# A nanobody against a YqeY-like protein

The target is a YqeY-like protein, or possibly one domain of it. Its site is a largely helical surface where aliphatic and aromatic side chains lie among charged and polar ones.

Target sequence: MIYMNLKEQLMADFKQALKDRDETAKNTISLARAAVKQYEVDHREELDDAGIQTLLQKQVKMRNDALSDFEKAGRQDLIDAYKSEIAILKKYLPEQLSTEKIAEIVRETAASMGIEGGKENMGKLMGAVMGKTKGLADGNEVRKQVMAFLG

Starting nanobody: QVQLQESGGGLVQAGGSLRLSCATSTHTSNIYLLAWFRQAPGKEREFVAVLRMSDGRTDYANSVKNRFTISRDNAKNTVYLQMNSLKPEDTAVYYCAAILPEALIRLTGKLYNWGQGTQVTVSS

Structure prediction before any mutation:
């Protein structure tokens, strides 16, 4: 079995999307590969898998930010298309923490800090939980769970 | 950088129609998607309609569904918002906004490139 790094996987998946005439996957992967290439040119370095994953996470975040505007309108067709693009990118990312696991981390972290609630603790708790979930959770989801805990 | 220029706003009676134009400084094939937003006095800017350039898919806010239609004319590098059956609550400044592929590639700039806005006033 030959190991492929993420850069090689993205290339192979791009080629497969071309063969399959999968326009959504083709375009999504093309933009991801372009972002990696642009970063490497700008910084005169070659990204490893972790660096590539960081860029892919940012592409997911930007799509989620655009989706929030559309979801307020309640339409489904374009929302589903964007969710498909997000799903494609997420194939290259480590398993993200579930909402339930994030909530567990919030509770455990608050207990260790002696925090039982209260909005005045937002900054302290948010900072600690963000540190424990770095790279594995969306900052907006972490914020939601911290706010839900503090009431 | 891309420039967006809205036009076609104005005063119209309730029940009337207007067509807004968003002229782009680049070919529409260089745009990832284009959306219309609006902002009424004292309110937050709200989504109205969106067109994905790659496949022509559209979506609309529920408040304008079946009354407004977003479309494009690639030869003129222009995206349109046809507004029918206008109501006083449609009164707002209408903005077009574009996401370019560069926003998703560079990841360091703002997501939308905004036009200057055009006023639409619907009288009773």
């Amino acid at each position: 079995m030959i190991y492929m790094n993420l850069k090689e996987q993205l290339m192979a998946d791009f080629k497969q999307a071309l063969k399959d005439r999968d326009e959504t996957a083709k375009n999504t992967i093309s933009l991801a590969r372009a972002a990696v290439k642009q970063y490497e040119v700008d910084h005169r370095e070659e990204l490893d898998d972790a660096g590539i994953q960081t860029l892919l996470q940012k592409q997911v975040k930007m799509r989620n930010d655009a989706l929030s505007d559309f979801e307020k309108a309640g339409r489904q067709d374009l929302i589903d298309a964007y969710k498909s693009e997000i799903a494609i990118l997420k194939k290259y990312l480590p398993e993200q923490l579930s909402t339930e696991k994030i909530a567990e981390i919030v509770r455990e972290t608050a207990a260790s800090m002696g925090i039982e609630g209260g909005k005045e603790n937002m900054g302290k708790l948010m900072g600690a939980v963000m540190g424990k979930t770095k790279g594995l959770a969306d900052g907006n989801e972490v914020r939601k769970q911290v706010m839900a805990f503090l009431g | 950088q891309v420039q967006l220029q809205e036009s076609g706003g104005g005063l119209v009676q309730a029940g009337g129609s207007l067509r807004l134009s968003c002229a782009t400084s680049t070919h529409t094939s260089n745009i990832y998607l284009l959306a219309w937003f609006r902002q009424a006095p004292g309110k937050e800017r709200e989504f109205v309609a969106v067109l994905r350039m790659s496949d022509g898919r559209t979506d609309y806010a529920n408040s304008v569904k079946n009354r407004f239609t977003i479309s494009r004319d690639n030869a003129k590098n222009t995206v349109y918002l046809q507004m029918n059956s206008l109501k006083p609550e449609d009164t707002a400044v209408y903005y077009c906004a574009a996401i370019l592929p560069e926003a998703l590639i560079r990841l360091t700039g703002k997501l939308y490139n905004w036009g200057q806005g055009t006023q639409v006033t619907v009288s009773s």

Numbering is sequential along each chain, not an antibody scheme. Every structure here was computed, and every effect comes from a prediction of interface quality, not from a measurement. Each step mutated the current lead, the best nanobody up to that point.

## Around the target's aromatic patch

The first step, Leu33Ile in CDR1, left the modelled interaction about the same. Leucine had rested against target Phe70 and Tyr82, whereas isoleucine reached only Tyr82. A few contacts elsewhere also vanished, including the hydrogen bond from binder Tyr112 to target Asp69, so the contacts do not explain the tie. The starting design remained the current lead.

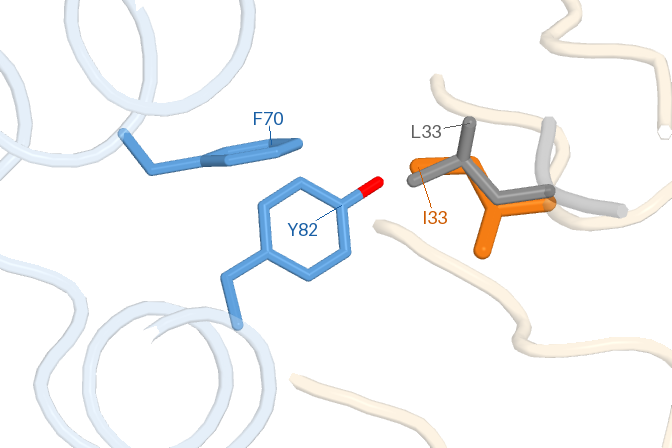
Leu33Ile beside target Phe70 and Tyr82, with the old side chain gray, the new one orange and target residues blue. Dashes in these pictures mark polar contacts in a single prediction; the text follows the consensus of the predictions, so the two can differ.

Val50Met in CDR2 was strongly disfavored by the calculation. Valine had sat against target Phe70 and Leu78, but the variant could not be placed reliably on the target. Methionine is also hydrophobic, so its greater length may have been the difficulty.

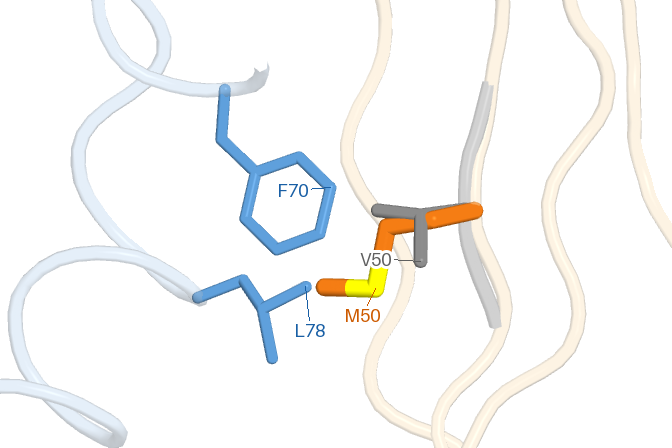
Val50Met, overlaid on the earlier pose, with target Phe70 and Leu78.

With Leu33Arg and Gly109Phe, the modelled interaction became much weaker. No dependable pose emerged. Arginine brought a charge to a position facing target Phe70 and Tyr82, while phenylalanine added bulk where glycine had grazed target Met62. Either could have been responsible.

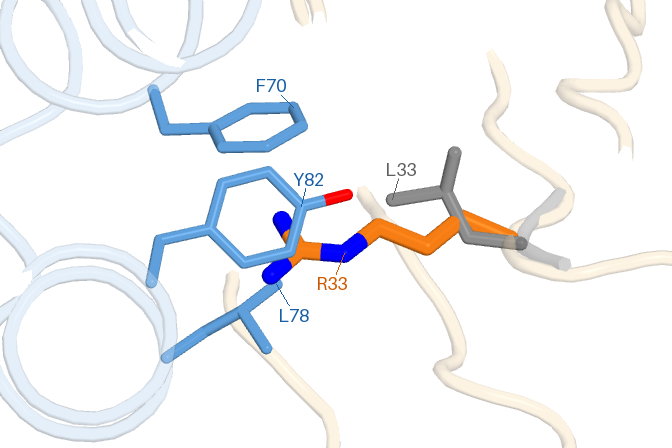
Leu33Arg, overlaid on the earlier pose, with target Phe70, Leu78 and Tyr82.

## The contacts of the CDR loops

The calculation strongly disfavored Asp59Ser, Ile105Leu and Leu111Thr together. Binder Asp59 had formed a salt bridge with target Arg75, Ile105 had met target Leu31, Ala34 and Gln38, and Leu111 had covered target Met62 and Ala66. With the pose now uncertain, the causes could not be separated.

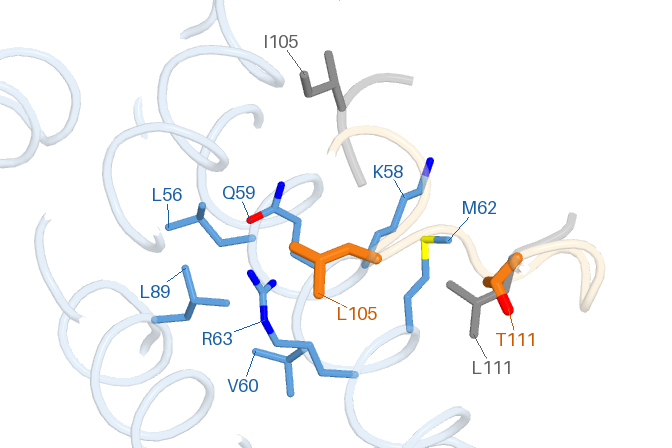
Ile105Leu and Leu111Thr, overlaid on the earlier pose, near target Lys58, Gln59, Met62 and Arg63.

Combining Asp59Ser with Leu107Arg and Leu111Tyr made the modelled interaction far weaker and left the complex poorly defined. Binder Leu107 had lain along target Leu55, Lys58 and Gln59. An arginine there might be repelled by the lysine, although the other two mutations also altered existing contacts.

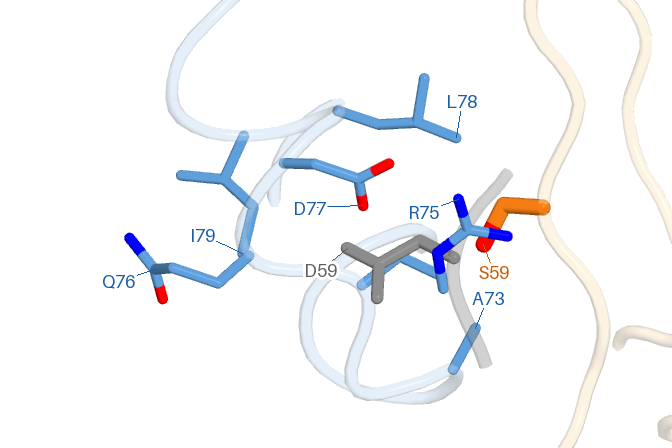
Asp59Ser near target Arg75, Asp77 and Leu78.

Val50Met paired with Arg52Ile was heavily disfavored by the calculation, with no credible pose. Isoleucine could not replace the salt bridge from binder Arg52 to target Glu85. However, Val50Met had done similar damage alone, so this step revealed little about position 52.

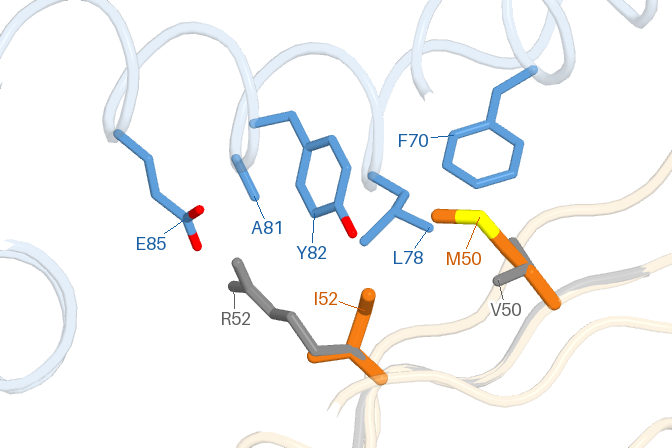
Arg52Ile and Val50Met, overlaid on the earlier pose, with target Phe70, Leu78, Tyr82 and Glu85.

Tyr32Phe, Leu104His and Gly109Arg together greatly weakened the modelled interaction. Phenylalanine lacked the hydroxyl that had bonded to target Glu85, histidine put a polar ring where leucine had met target Met62, and arginine added size and charge nearby. No trustworthy structure was available to tell these effects apart, and the starting design stayed the current lead.

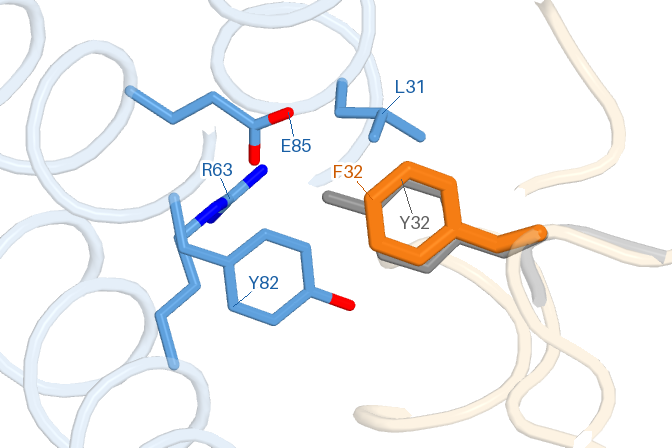
Tyr32Phe, overlaid on the earlier pose, with target Leu31, Arg63, Tyr82 and Glu85.

## The CDR2 edge and the CDR3 surface

Asp55Tyr in CDR2 was favored by the calculation and became the current lead. Aspartate had made no consistent contact, while tyrosine lay against target Glu23 and Thr24 and hydrogen-bonded to Asn27. A long ring with a polar tip plausibly suited this polar edge. The gain came despite lost packing between binder Leu33 and target Phe70, and between binder Asp59 and target Arg75.

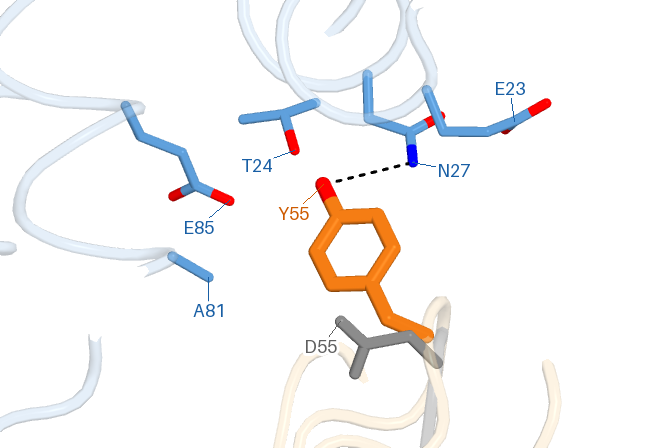
Asp55Tyr with target Glu23, Thr24 and Asn27.

The modelled interaction got weaker with Arg52Leu, Arg106Ala and Leu111Asn. Leu52 touched target Leu78 but gave up the salt bridge to Glu85. Ala106 lost arginine's packing on target Gln38 and its salt bridge to Asp42. Asn111 traded packing across target Met62, Asp65 and Ala66 for a hydrogen bond to the Met62 backbone. The new contacts apparently did not cover the losses.

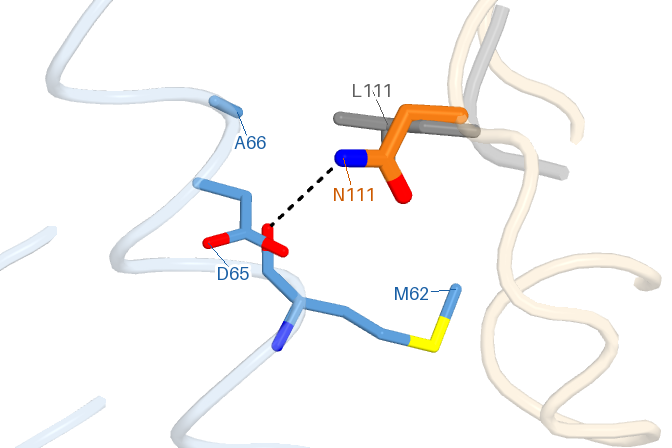
Leu111Asn with target Met62, Asp65 and Ala66.

Leu104Met in CDR3 was disfavored by the calculation. Methionine kept leucine's backbone hydrogen bond to target Gln59 and its packing on Met62, and additionally reached Leu31 and Arg63. These contacts do not account for the decline: touching more residues did not guarantee a better prediction.

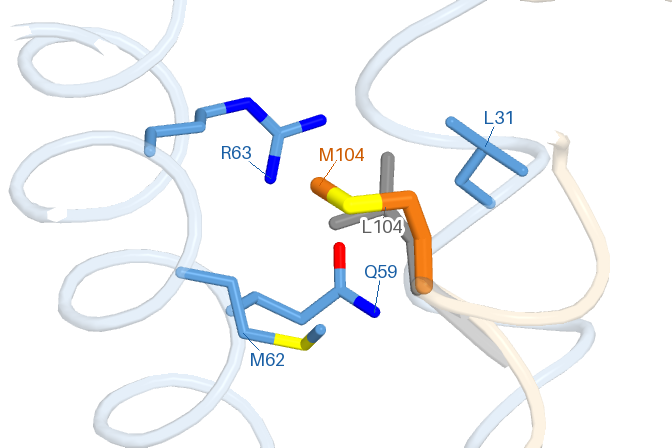
Leu104Met with target Leu31, Gln59, Met62 and Arg63.

Asp59Tyr and Pro101Leu made the modelled interaction stronger, and both were carried forward. In the preceding lead, binder Asp59 had sat near the like-charged target Asp77. Tyrosine removed that pairing and packed against Asp77 and Leu78. Leu101 settled against target Leu31, which proline had only brushed. Relief of repulsion and added hydrophobic contact may both have helped, but neither mutation was tested alone.

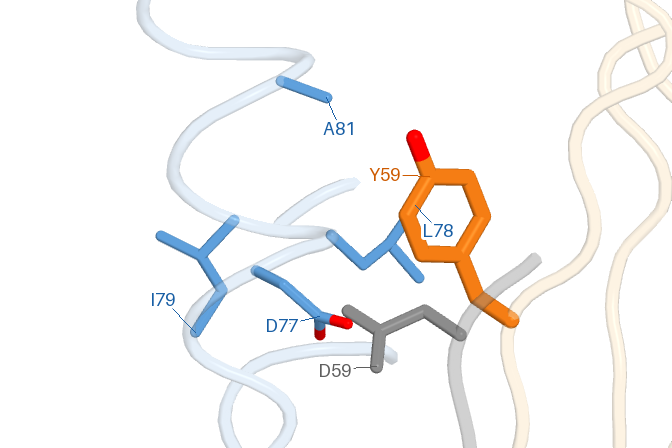
Asp59Tyr near target Asp77 and Leu78.

## Across the central helices and their rim

Leu33Phe, Ser54Thr and Tyr112His were strongly disfavored by the calculation. Locally, little seemed amiss: Phe33 still met target Phe70 and Tyr82, Thr54 packed on target Asn27, and His112 kept the hydrogen bond to target Asp69. Elsewhere, binder Tyr32 lost its packing on target Tyr82, and binder Phe37 on target Asp69. The mutations may have shifted their neighbors, though the size of the drop remains unexplained.

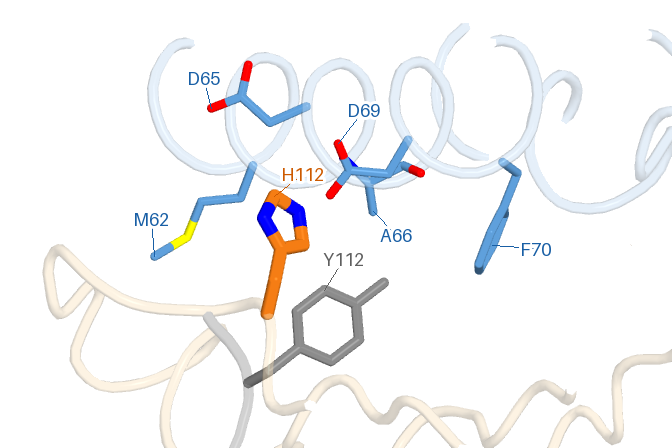
Tyr112His near target Ala66, Asp69 and Phe70.

Arg52Leu with Leu107Gly weakened the modelled interaction. Leu52 lost the salt bridge to target Glu85 and merely skimmed Tyr82. Gly107 made a backbone hydrogen bond to target Lys58 but had no side chain to cover Leu55, Lys58 and Gln59. A new hydrogen bond from binder Tyr55 to target Glu85 was seemingly too little compensation.

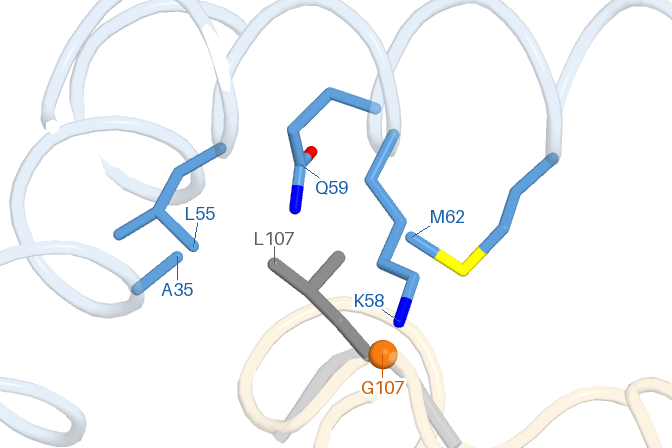
Leu107Gly with target Leu55, Lys58 and Gln59.

After Ile105Leu, Leu111Ile and Tyr112His, the modelled interaction was far weaker, and no reliable pose was found. The first two mutations only moved a branch point, at positions facing target Leu31 and Met62 respectively. Shape may matter closely there, but Tyr112His, opposite target Asp69, could also have been the cause.

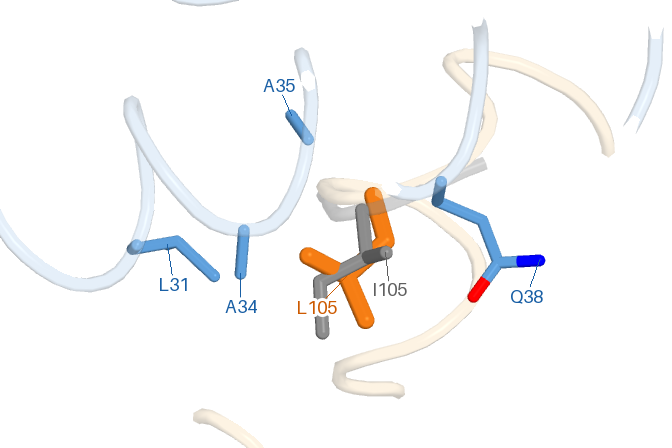
Ile105Leu with target Leu31, Ala34, Ala35 and Gln38.

The calculation favored Ser54Gln, Leu104Phe and Thr108Ser, which together gave a new current lead. Gln54 packed on target Asn27, which serine had hardly reached, and position 108 made no lasting contact before or after. Phe104 kept the backbone hydrogen bond to target Gln59 and spread across Leu31, Gln59, Met62 and Arg63. Methionine had made similar contacts and been disfavored, so any benefit from phenylalanine might lie in its rigid, flat shape. No single mutation can take the credit.

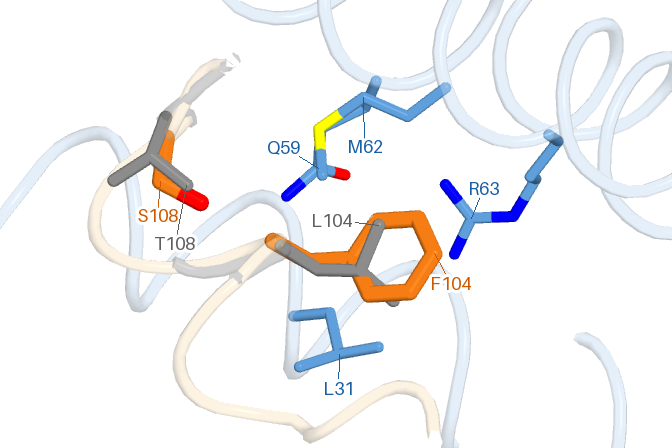
Leu104Phe and Thr108Ser, shown with target Leu31, Gln59, Met62 and Arg63.

Arg52Leu and Leu111Asn left the modelled interaction much weaker. Leu52 gave up the salt bridge to target Glu85 and the packing on Tyr82, while Asn111 held no stable contact where leucine had covered target Met62, Asp65 and Ala66. Binder Tyr32 and Leu33 also lost contacts, suggesting a wider disturbance that a few new CDR3 contacts did not offset.

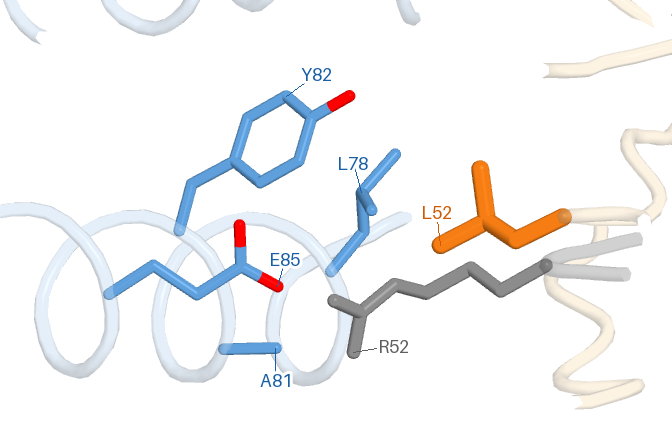
Arg52Leu with target Leu78, Ala81, Tyr82 and Glu85.

## What the target asks of a binder

The best design carried Ser54Gln, Asp55Tyr, Asp59Tyr, Pro101Leu, Leu104Phe and Thr108Ser. Its modelled interaction was much stronger than the starting design's, and its interface was predicted with confidence.

Final nanobody: QVQLQESGGGLVQAGGSLRLSCATSTHTSNIYLLAWFRQAPGKEREFVAVLRMQYGRTYYANSVKNRFTISRDNAKNTVYLQMNSLKPEDTAVYYCAAILLEAFIRLSGKLYNWGQGTQVTVSS

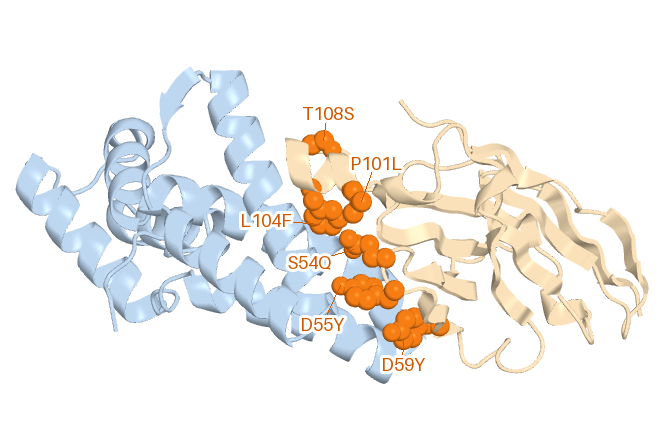
The final complex, with the target pale blue, the binder pale orange and the mutated side chains as orange spheres.

The predictions favored hydrophobic cover over two patches. Binder Leu33, Phe47 and a compact Val50 served the patch formed by target Phe70, Leu78 and Tyr82. Binder Leu101, Phe104, Ile105, Leu107 and Leu111 covered the one around target Leu31, Leu55 and Met62.

At the margins, the favored designs kept polar partners: binder Arg52 and Tyr32 for target Glu85, binder Arg106 for target Asp42, and binder Tyr112 for target Asp69. They also carried tyrosine in place of aspartate at binder positions 55 and 59, near target Glu23 and Asp77. Tyr55, reaching target Asn27, was the only gain shown by a single mutation.

The clearest choices to avoid were methionine at binder positions 50 and 104. Every variant that replaced binder Arg52, Ile105, Leu107, Gly109, Leu111 or Tyr112 was also disfavored, but always alongside other mutations, so the case for keeping each one is less certain.